# Shaping a helical minibinder against a Campylobacterota cytochrome c

The target, cytochrome c from Campylobacterota: MKKVFNITISTLLGLTLITTTLSADVTKGKKIYNQKLKAKCGISGKNFAIKHSQDEWEEIYDSGKLNDEIKKICHGSSIDEKSLPHIYDFAYENANDS

The starting binder, 80 residues long: NNDDDSEDSEEERRRIKQRIIKKVMAVFDRIIARLVVRALAEAIKQGASDEEVEMIYKILMKQVKQQRHLFKTELRRLLD

Structure prediction before any mutation:
Amino acid sequence: MKKVFNITISTLLGLTLITTTLSADVTKGKKIYNQKLKAKCGISGKNFAIKHSQDEWEEIYDSGKLNDEIKKICHGSSIDEKSLPHIYDFAYENANDS
Amino acid sequence: NNDDDSEDSEEERRRIKQRIIKKVMAVFDRIIARLVVRALAEAIKQGASDEEVEMIYKILMKQVKQQRHLFKTELRRLLD
């Protein structure tokens, strides 16, 4: 177990040196969901996010289909283009395999 | 300068952005893969069991996915 911890810690330090200046503001996406989608969807943000895995959410977003998926989950409701990246960040961080 | 010309220019810019993102992420993924392989190889050299190697891999890949997401998100933002 000590060997596992040492190797894991060293690799995590290397990864964090690459990305230490970056952070996602997942709370902005949660706020937007609660303000603009929760009532229309009829489900919590957590229950919305667990509909897909991280890989599935990324594919949906990269293919430009996130609003189509929101309409599917939320009974025809959609959201403005400026909010989509924040909803994506929130869904990705709270996906069923996160 | 009509709506059709503006839409064609915007579509071309979007295609260029996606191409840049894809190429940068390919480099990022290659760097990360080398780090993960090095960590697994070091674990094996130090006598880690198959179960320990799999545990290291799972922990690392979870962190890699998080860091990759943060990097890609910032890359998209910078190219907007």

The site has two parts. A largely hydrophobic stretch of the target, from Val4 to Leu22, meets both binder helices. A second surface mixes the acidic Asp55, Glu58, Asp62, Asp89 and Glu93 with the rings of Tyr61, Pro85, Tyr88 and Tyr92, and faces the later turns of binder helix 2.

All structures and binding outcomes here come from computation, and none has been measured. Each mutant is made from, and compared with, the best design so far, called the parent sequence.

## The hydrophobic stretch and the nearby rings

The first mutant combines Q46V and F71Y. In helix 1, Gln46 rests against target Lys3, while Phe71 in helix 2 grazes target Thr19 and Leu22. Predicted affinity is essentially unchanged, and the parent sequence stays. Val46 keeps the lysine contact, and Tyr71 finds no lasting partner.

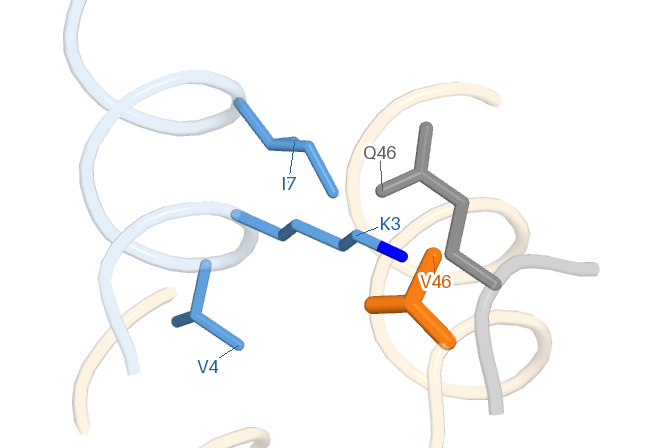
Q46V beside target Lys3, Val4 and Ile7, with the old side chain gray, the new one orange and target residues blue. Throughout, dashed lines are the polar contacts of just the one model drawn; the text counts only contacts that most of the models share.

T73M replaces a helix 2 threonine that only brushes target Asp89. It is expected to enhance affinity and is carried forward. Met73 lies against target Pro85 and Tyr88, suggesting that a longer, nonpolar side chain reaches rings that threonine cannot.

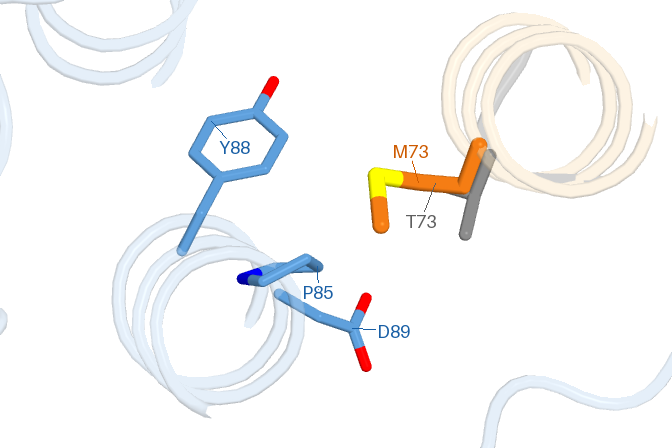
T73M with target Pro85, Tyr88 and Asp89.

## Helix 2 and the acidic surface

E52Y, L70Y, K72D and M73L come together. Binder Glu52 has no regular partner, Leu70 skims the target around Leu22, Lys72 forms salt bridges with target Glu58 and Asp62, and Met73 covers target Pro85 and Tyr88. The mutant ranks far lower and is dropped. No reliable complex emerges. An aspartate facing two acids could be repelled, but the other substitutions may contribute.

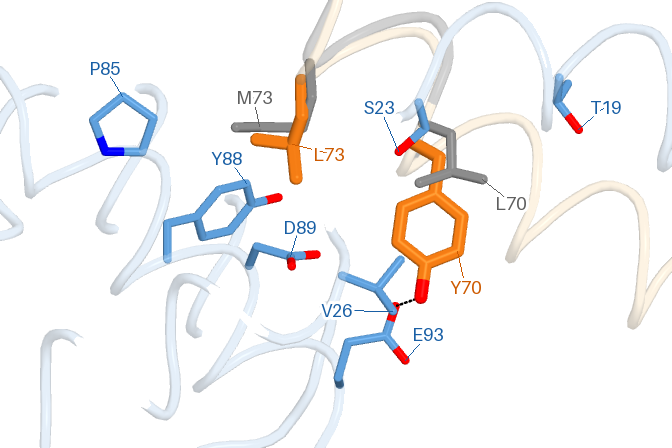
L70Y and M73L near target Thr19, Pro85, Tyr88 and Glu93.

Q63L and K65A alter a glutamine at the fringe of target Leu15 and a lysine paired with target Asp55. The combination is predicted to be harmful and is not kept. The binder's placement becomes uncertain. Losing the salt bridge is a plausible cause, though it is not tested separately.

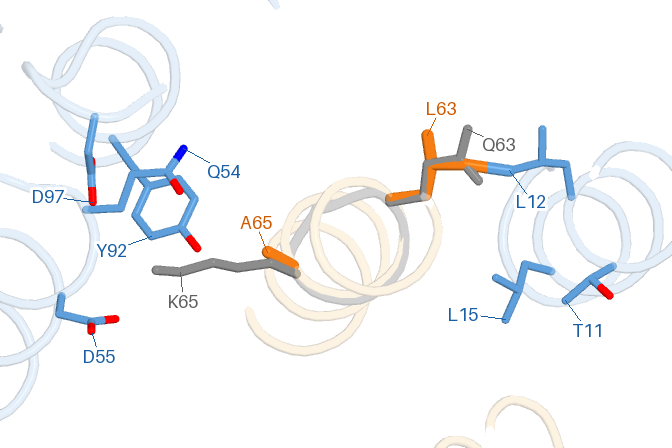
K65A and Q63L with target Leu12, Leu15, Gln54 and Asp55.

K72N changes only the binder lysine that bridges target Glu58 and Asp62. It is expected to reduce affinity greatly, so Lys72 stays. The mutant has no dependable binding geometry. Asparagine is short and neutral, so the loss of lysine's reach and charge appears sufficient, even without added repulsion.

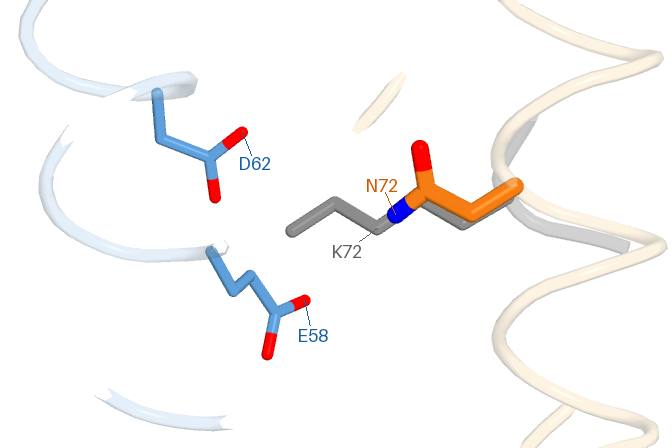
K72N opposite target Glu58 and Asp62.

## Along the target's hydrophobic helix

Q46H replaces a binder glutamine in glancing contact with target Lys2 and Lys3. It is predicted to be harmless but brings no gain, and is not adopted. His46 settles against target Lys3 and Val4, a reminder that an added contact need not raise the ranking.

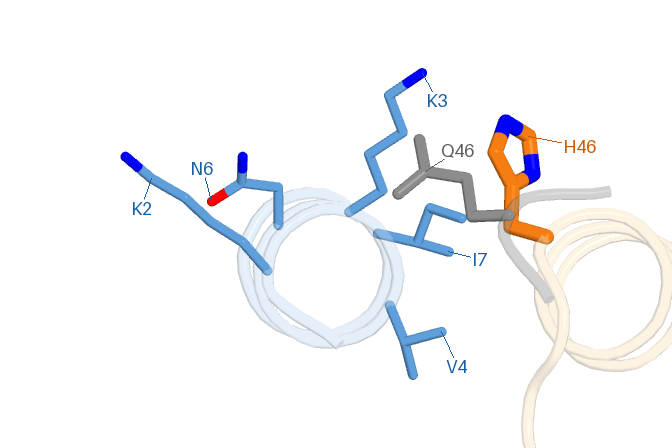
Q46H near target Lys2, Lys3 and Val4.

F28Y in helix 1 and I59M in helix 2 change residues with no consistent target contact. The mutant ranks higher and becomes the parent sequence. Met59 reaches target Ile9, and the binder shifts, bringing its Leu60 onto target Leu12 and its Leu70 onto target Leu22. Better hydrophobic packing is a likely explanation, although Tyr28, still without a partner, could act indirectly.

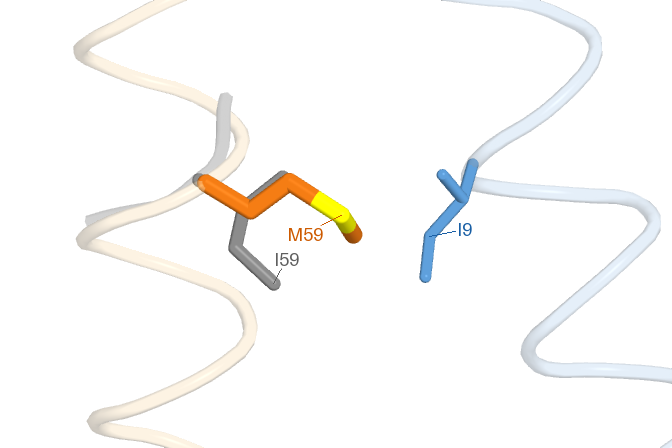
I59M beside target Ile9.

M59N and L70F replace the methionine on target Ile9 and the leucine on target Thr19 and Leu22. The pair is expected to reduce affinity and is set aside. Asn59 loses touch with the target, and Phe70 merely grazes target Asp89 and Glu93. Both positions give up packing, so either could be responsible.

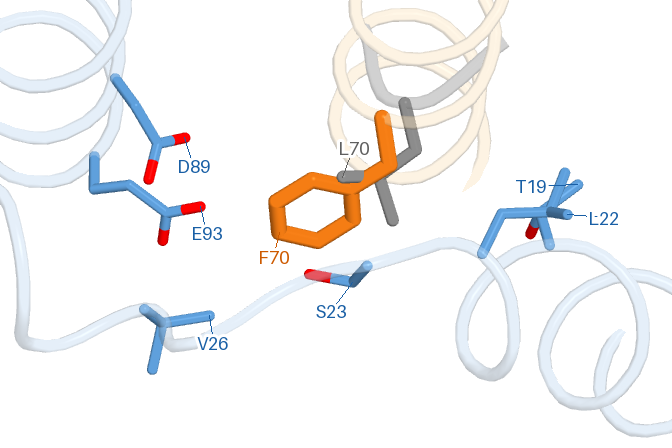
L70F among target Thr19, Leu22, Asp89 and Glu93.

The next mutant carries Q66R and E74Q. Binder Gln66 hydrogen-bonds to target Glu93, and Glu74 brushes target Leu22. It ranks about level, leaving the parent sequence in place. Arg66 makes a salt bridge with target Glu93, and Gln74 hydrogen-bonds to target Thr20 while leaning on Leu22. These contacts do not explain the lack of gain.

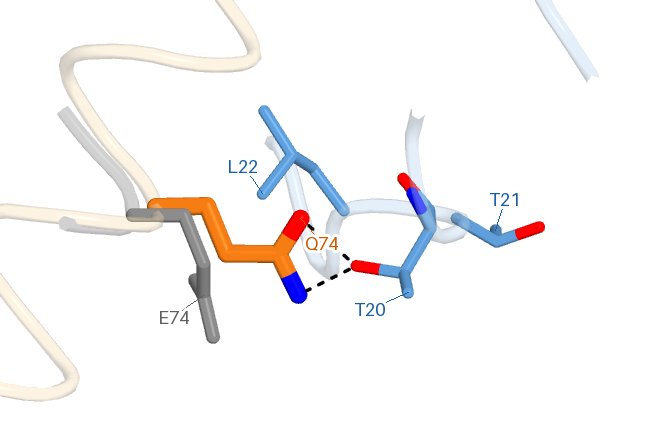
E74Q with target Thr20, Thr21 and Leu22.

L60F, K65I, K72F and E74N run along helix 2. Leu60 sits on target Leu12, Lys65 meets target Gln54 and Asp55, Lys72 bridges target Glu58 and Asp62, and Glu74 skims target Leu22. The set is predicted to be very harmful and is discarded. The binder cannot be placed with confidence. Removing Lys72 may suffice to explain this, given K72N.

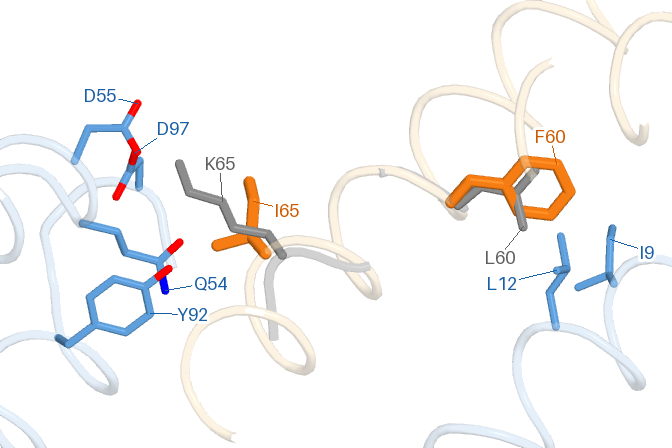
L60F and K65I laid onto the parent's pose, near target Leu12, Gln54 and Asp55.

Q18M and A43P lie far apart in helix 1, and neither original residue holds a target contact. Together they are expected to enhance affinity, and both are retained. Met18 meets target Asp62, and Pro43 meets target Val4. Extra packing on both parts of the site may help, and proline, usually a helix breaker, is perhaps tolerated because it sits near the helix's end.

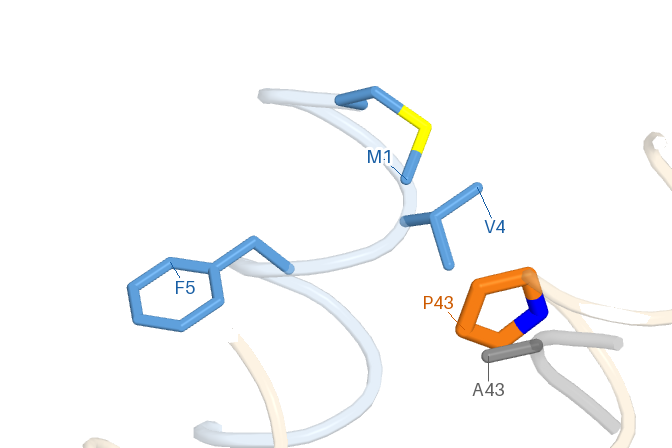
A43P with target Met1, Val4 and Phe5.

## Around target Tyr61 and Asp62

L35E and R76I replace a helix 1 leucine on target Leu15 and a helix 2 arginine that lies on target Tyr61 and pairs with Asp62. The mutant ranks higher and is the new parent sequence. Ile76 contacts target Tyr61 and Pro85, while Glu35 only grazes target Leu12. Binder Arg14 also gains a salt bridge with target Glu81. Nonpolar packing at position 76 may outweigh the lost charge pair, but neither substitution is isolated.

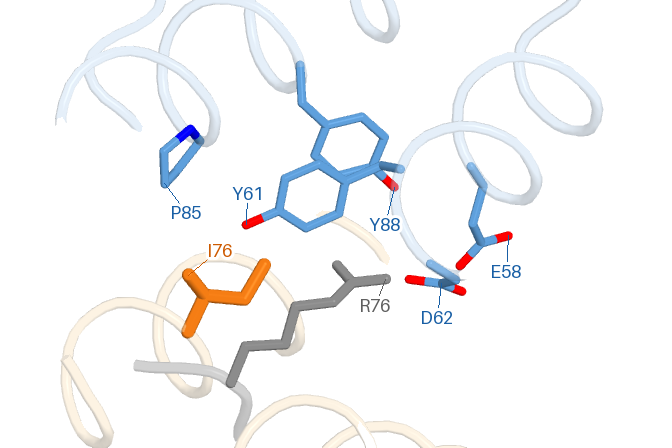
R76I among target Tyr61, Asp62, Pro85 and Tyr88.

K72Y and M73I alter neighbors: the lysine bridging target Glu58 and Asp62, and the methionine on target Pro85, Tyr88 and Asp89. They are expected to reduce affinity sharply and are rejected. In a shifted complex, Tyr72 touches target Tyr61 and Tyr88 and hydrogen-bonds to Asp62, while Ile73 misses target Pro85. Aromatic contacts apparently cannot make up for the lost salt bridges and packing.

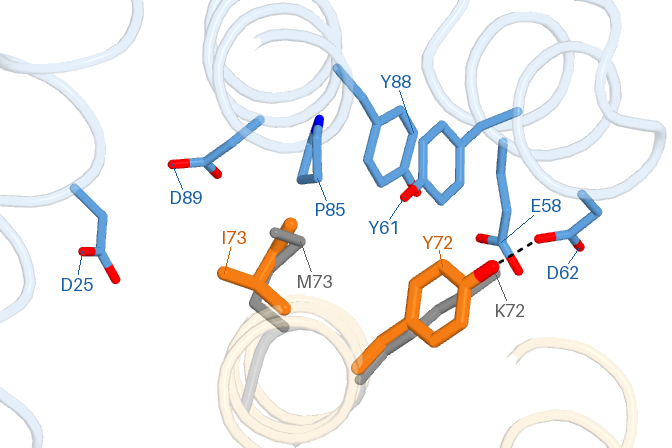
K72Y and M73I with target Glu58, Tyr61, Asp62, Pro85 and Tyr88.

E10A, R14H, E42Q and E74Q are made together. Binder Glu10 has no stable partner, Arg14 pairs with target Glu81, Glu42 rests on target Val4, and Glu74 brushes target Leu22. The set is predicted to be helpful, and all four are kept. His14 lies against target Tyr61 and hydrogen-bonds to the backbone of Tyr61 and Asp62. Gln74 closes on target Leu22, while Gln42 loosens. The histidine's fit may matter, as may removing negative charge from a binder that faces an acidic surface.

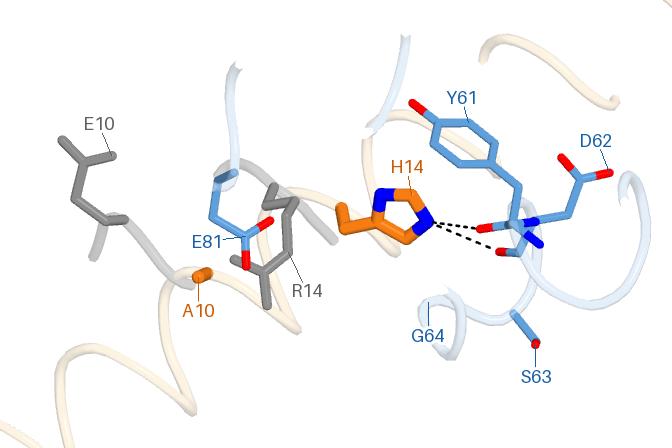
R14H and E10A near target Tyr61, Asp62 and Glu81.

## Near target Thr16 and Ser23

Q67F and L70K replace a glutamine lightly touching target Leu13, Thr16 and Thr19, and a leucine on target Ser23. Expected affinity hardly moves, and neither is adopted. The binder shifts, with Phe67 skimming target Leu15 and Lys70 lacking a steady partner.

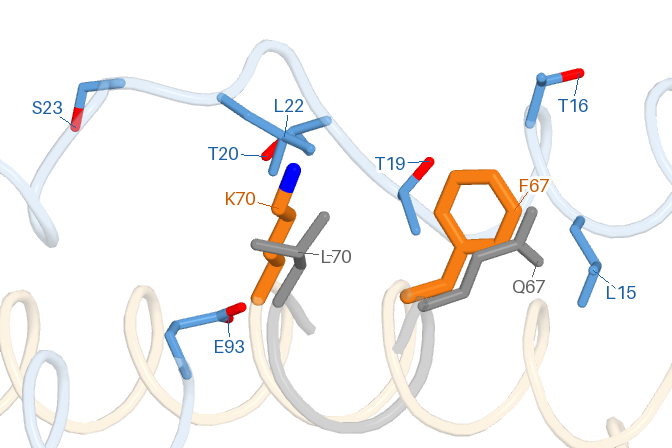
Q67F and L70K with target Leu15, Thr16, Thr19 and Ser23.

Another mutant pairs I31R with L70K. Ile31 in helix 1 makes no sustained target contact, while Leu70 rests on target Ser23. This one ranks lower and is dropped. Arg31 finds no partner, Lys70 grazes target Thr19 and Leu22, and the repositioned binder loses contacts with target Gln54 and Glu93.

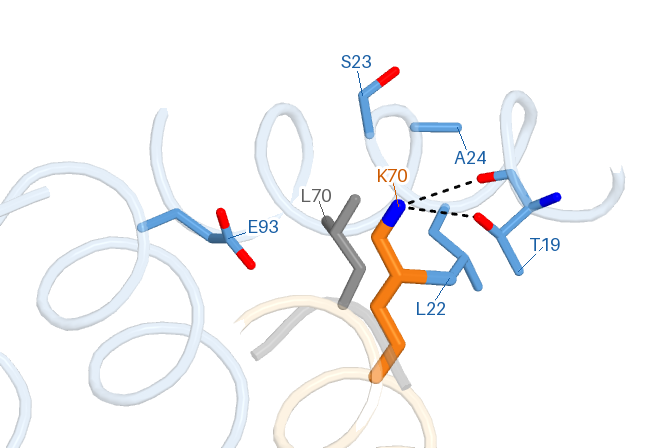
L70K near target Thr19, Leu22 and Ser23.

I31R then replaces the same isoleucine on its own. It is predicted to be harmful, so Ile31 stays, and this substitution could account for the preceding result. Arg31 just reaches target Thr16, and the binder again moves. Isoleucine may support the binder's own helix packing, but the target contacts give no clear reason.

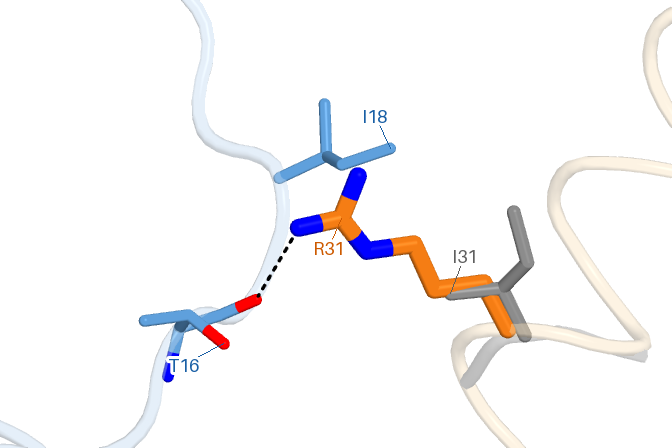
I31R near target Thr16 and Ile18, with the old binder laid onto the new pose.

## The early turns of helix 1 and their surroundings

R19A shortens a binder arginine with no lasting target contact. The mutant ranks about the same, and the parent sequence is unchanged. Ala19 also lacks a partner, consistent with a position outside the interface.

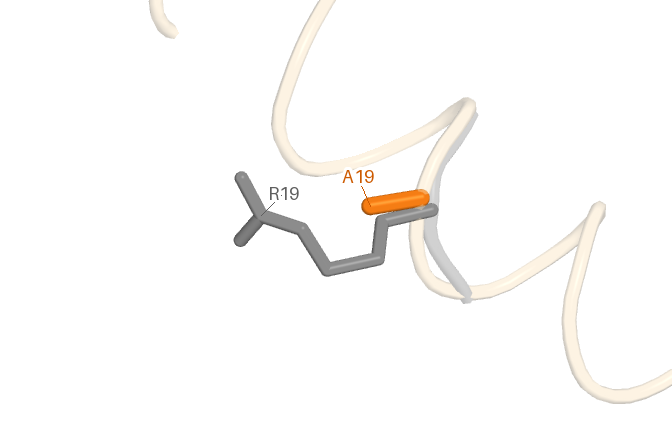
R19A, with no target residue close enough to be drawn.

H14R and I76W replace the histidine bonded to the backbone of target Tyr61 and Asp62, and the isoleucine among target Tyr61, Pro85 and Tyr88. The pair is expected to reduce affinity greatly and is not kept. The binder shifts, Arg14 returns to target Glu81, and Trp76 retains only target Tyr61. Lost hydrogen bonds, excess bulk at position 76, or both could be the cause.

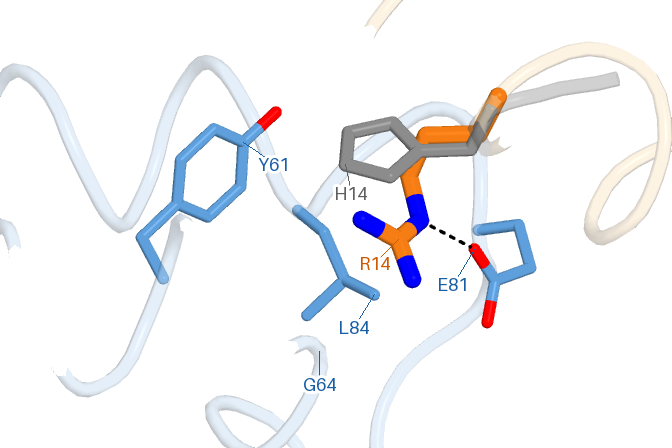
H14R near target Tyr61 and Glu81, with the old binder laid onto the new pose.

## The interface as a whole

The best design carries E10A, R14H, Q18M, F28Y, L35E, E42Q, A43P, I59M, T73M, E74Q and R76I. It ranks far above the start, and its interface is predicted with confidence.

Its sequence: NNDDDSEDSAEERHRIKMRIIKKVMAVYDRIIAREVVRALAQPIKQGASDEEVEMIYKMLMKQVKQQRHLFKMQLIRLLD

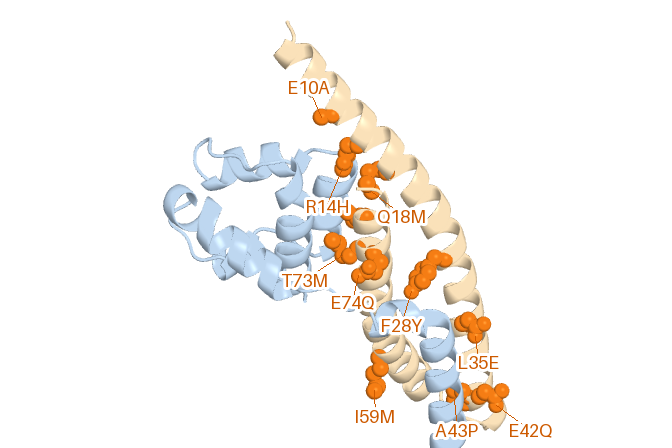
The final complex, with the target pale blue, the binder pale orange and side chains that differ from the start as orange spheres.

The predictions favor a binder that meets the target's acids with long, positive side chains. Lys72, bridging target Glu58 and Asp62, has the clearest support, and Lys65 and Arg68 pair with target Asp55 and Glu58. Polar Gln66 and His69 add hydrogen bonds to target Glu93 and Asp89.

The rings of target Tyr61, Pro85 and Tyr88 favor nonpolar partners: methionine at binder position 73, supported by a single substitution, and isoleucine at 76, supported only in combination. His14, likewise never tested alone, offers both a ring and hydrogen bonds to the target backbone. Along the hydrophobic helix, binder Ile56, Leu60 and Phe71 cover target Phe5, Leu12 and Thr19.

Within the binder, the predictions argue most directly against replacing Lys72 or putting arginine at 31. Combined substitutions also suggest caution about removing Lys65, placing a short polar residue at 59 or an aromatic one at 70, and pairing arginine at 14 with tryptophan at 76.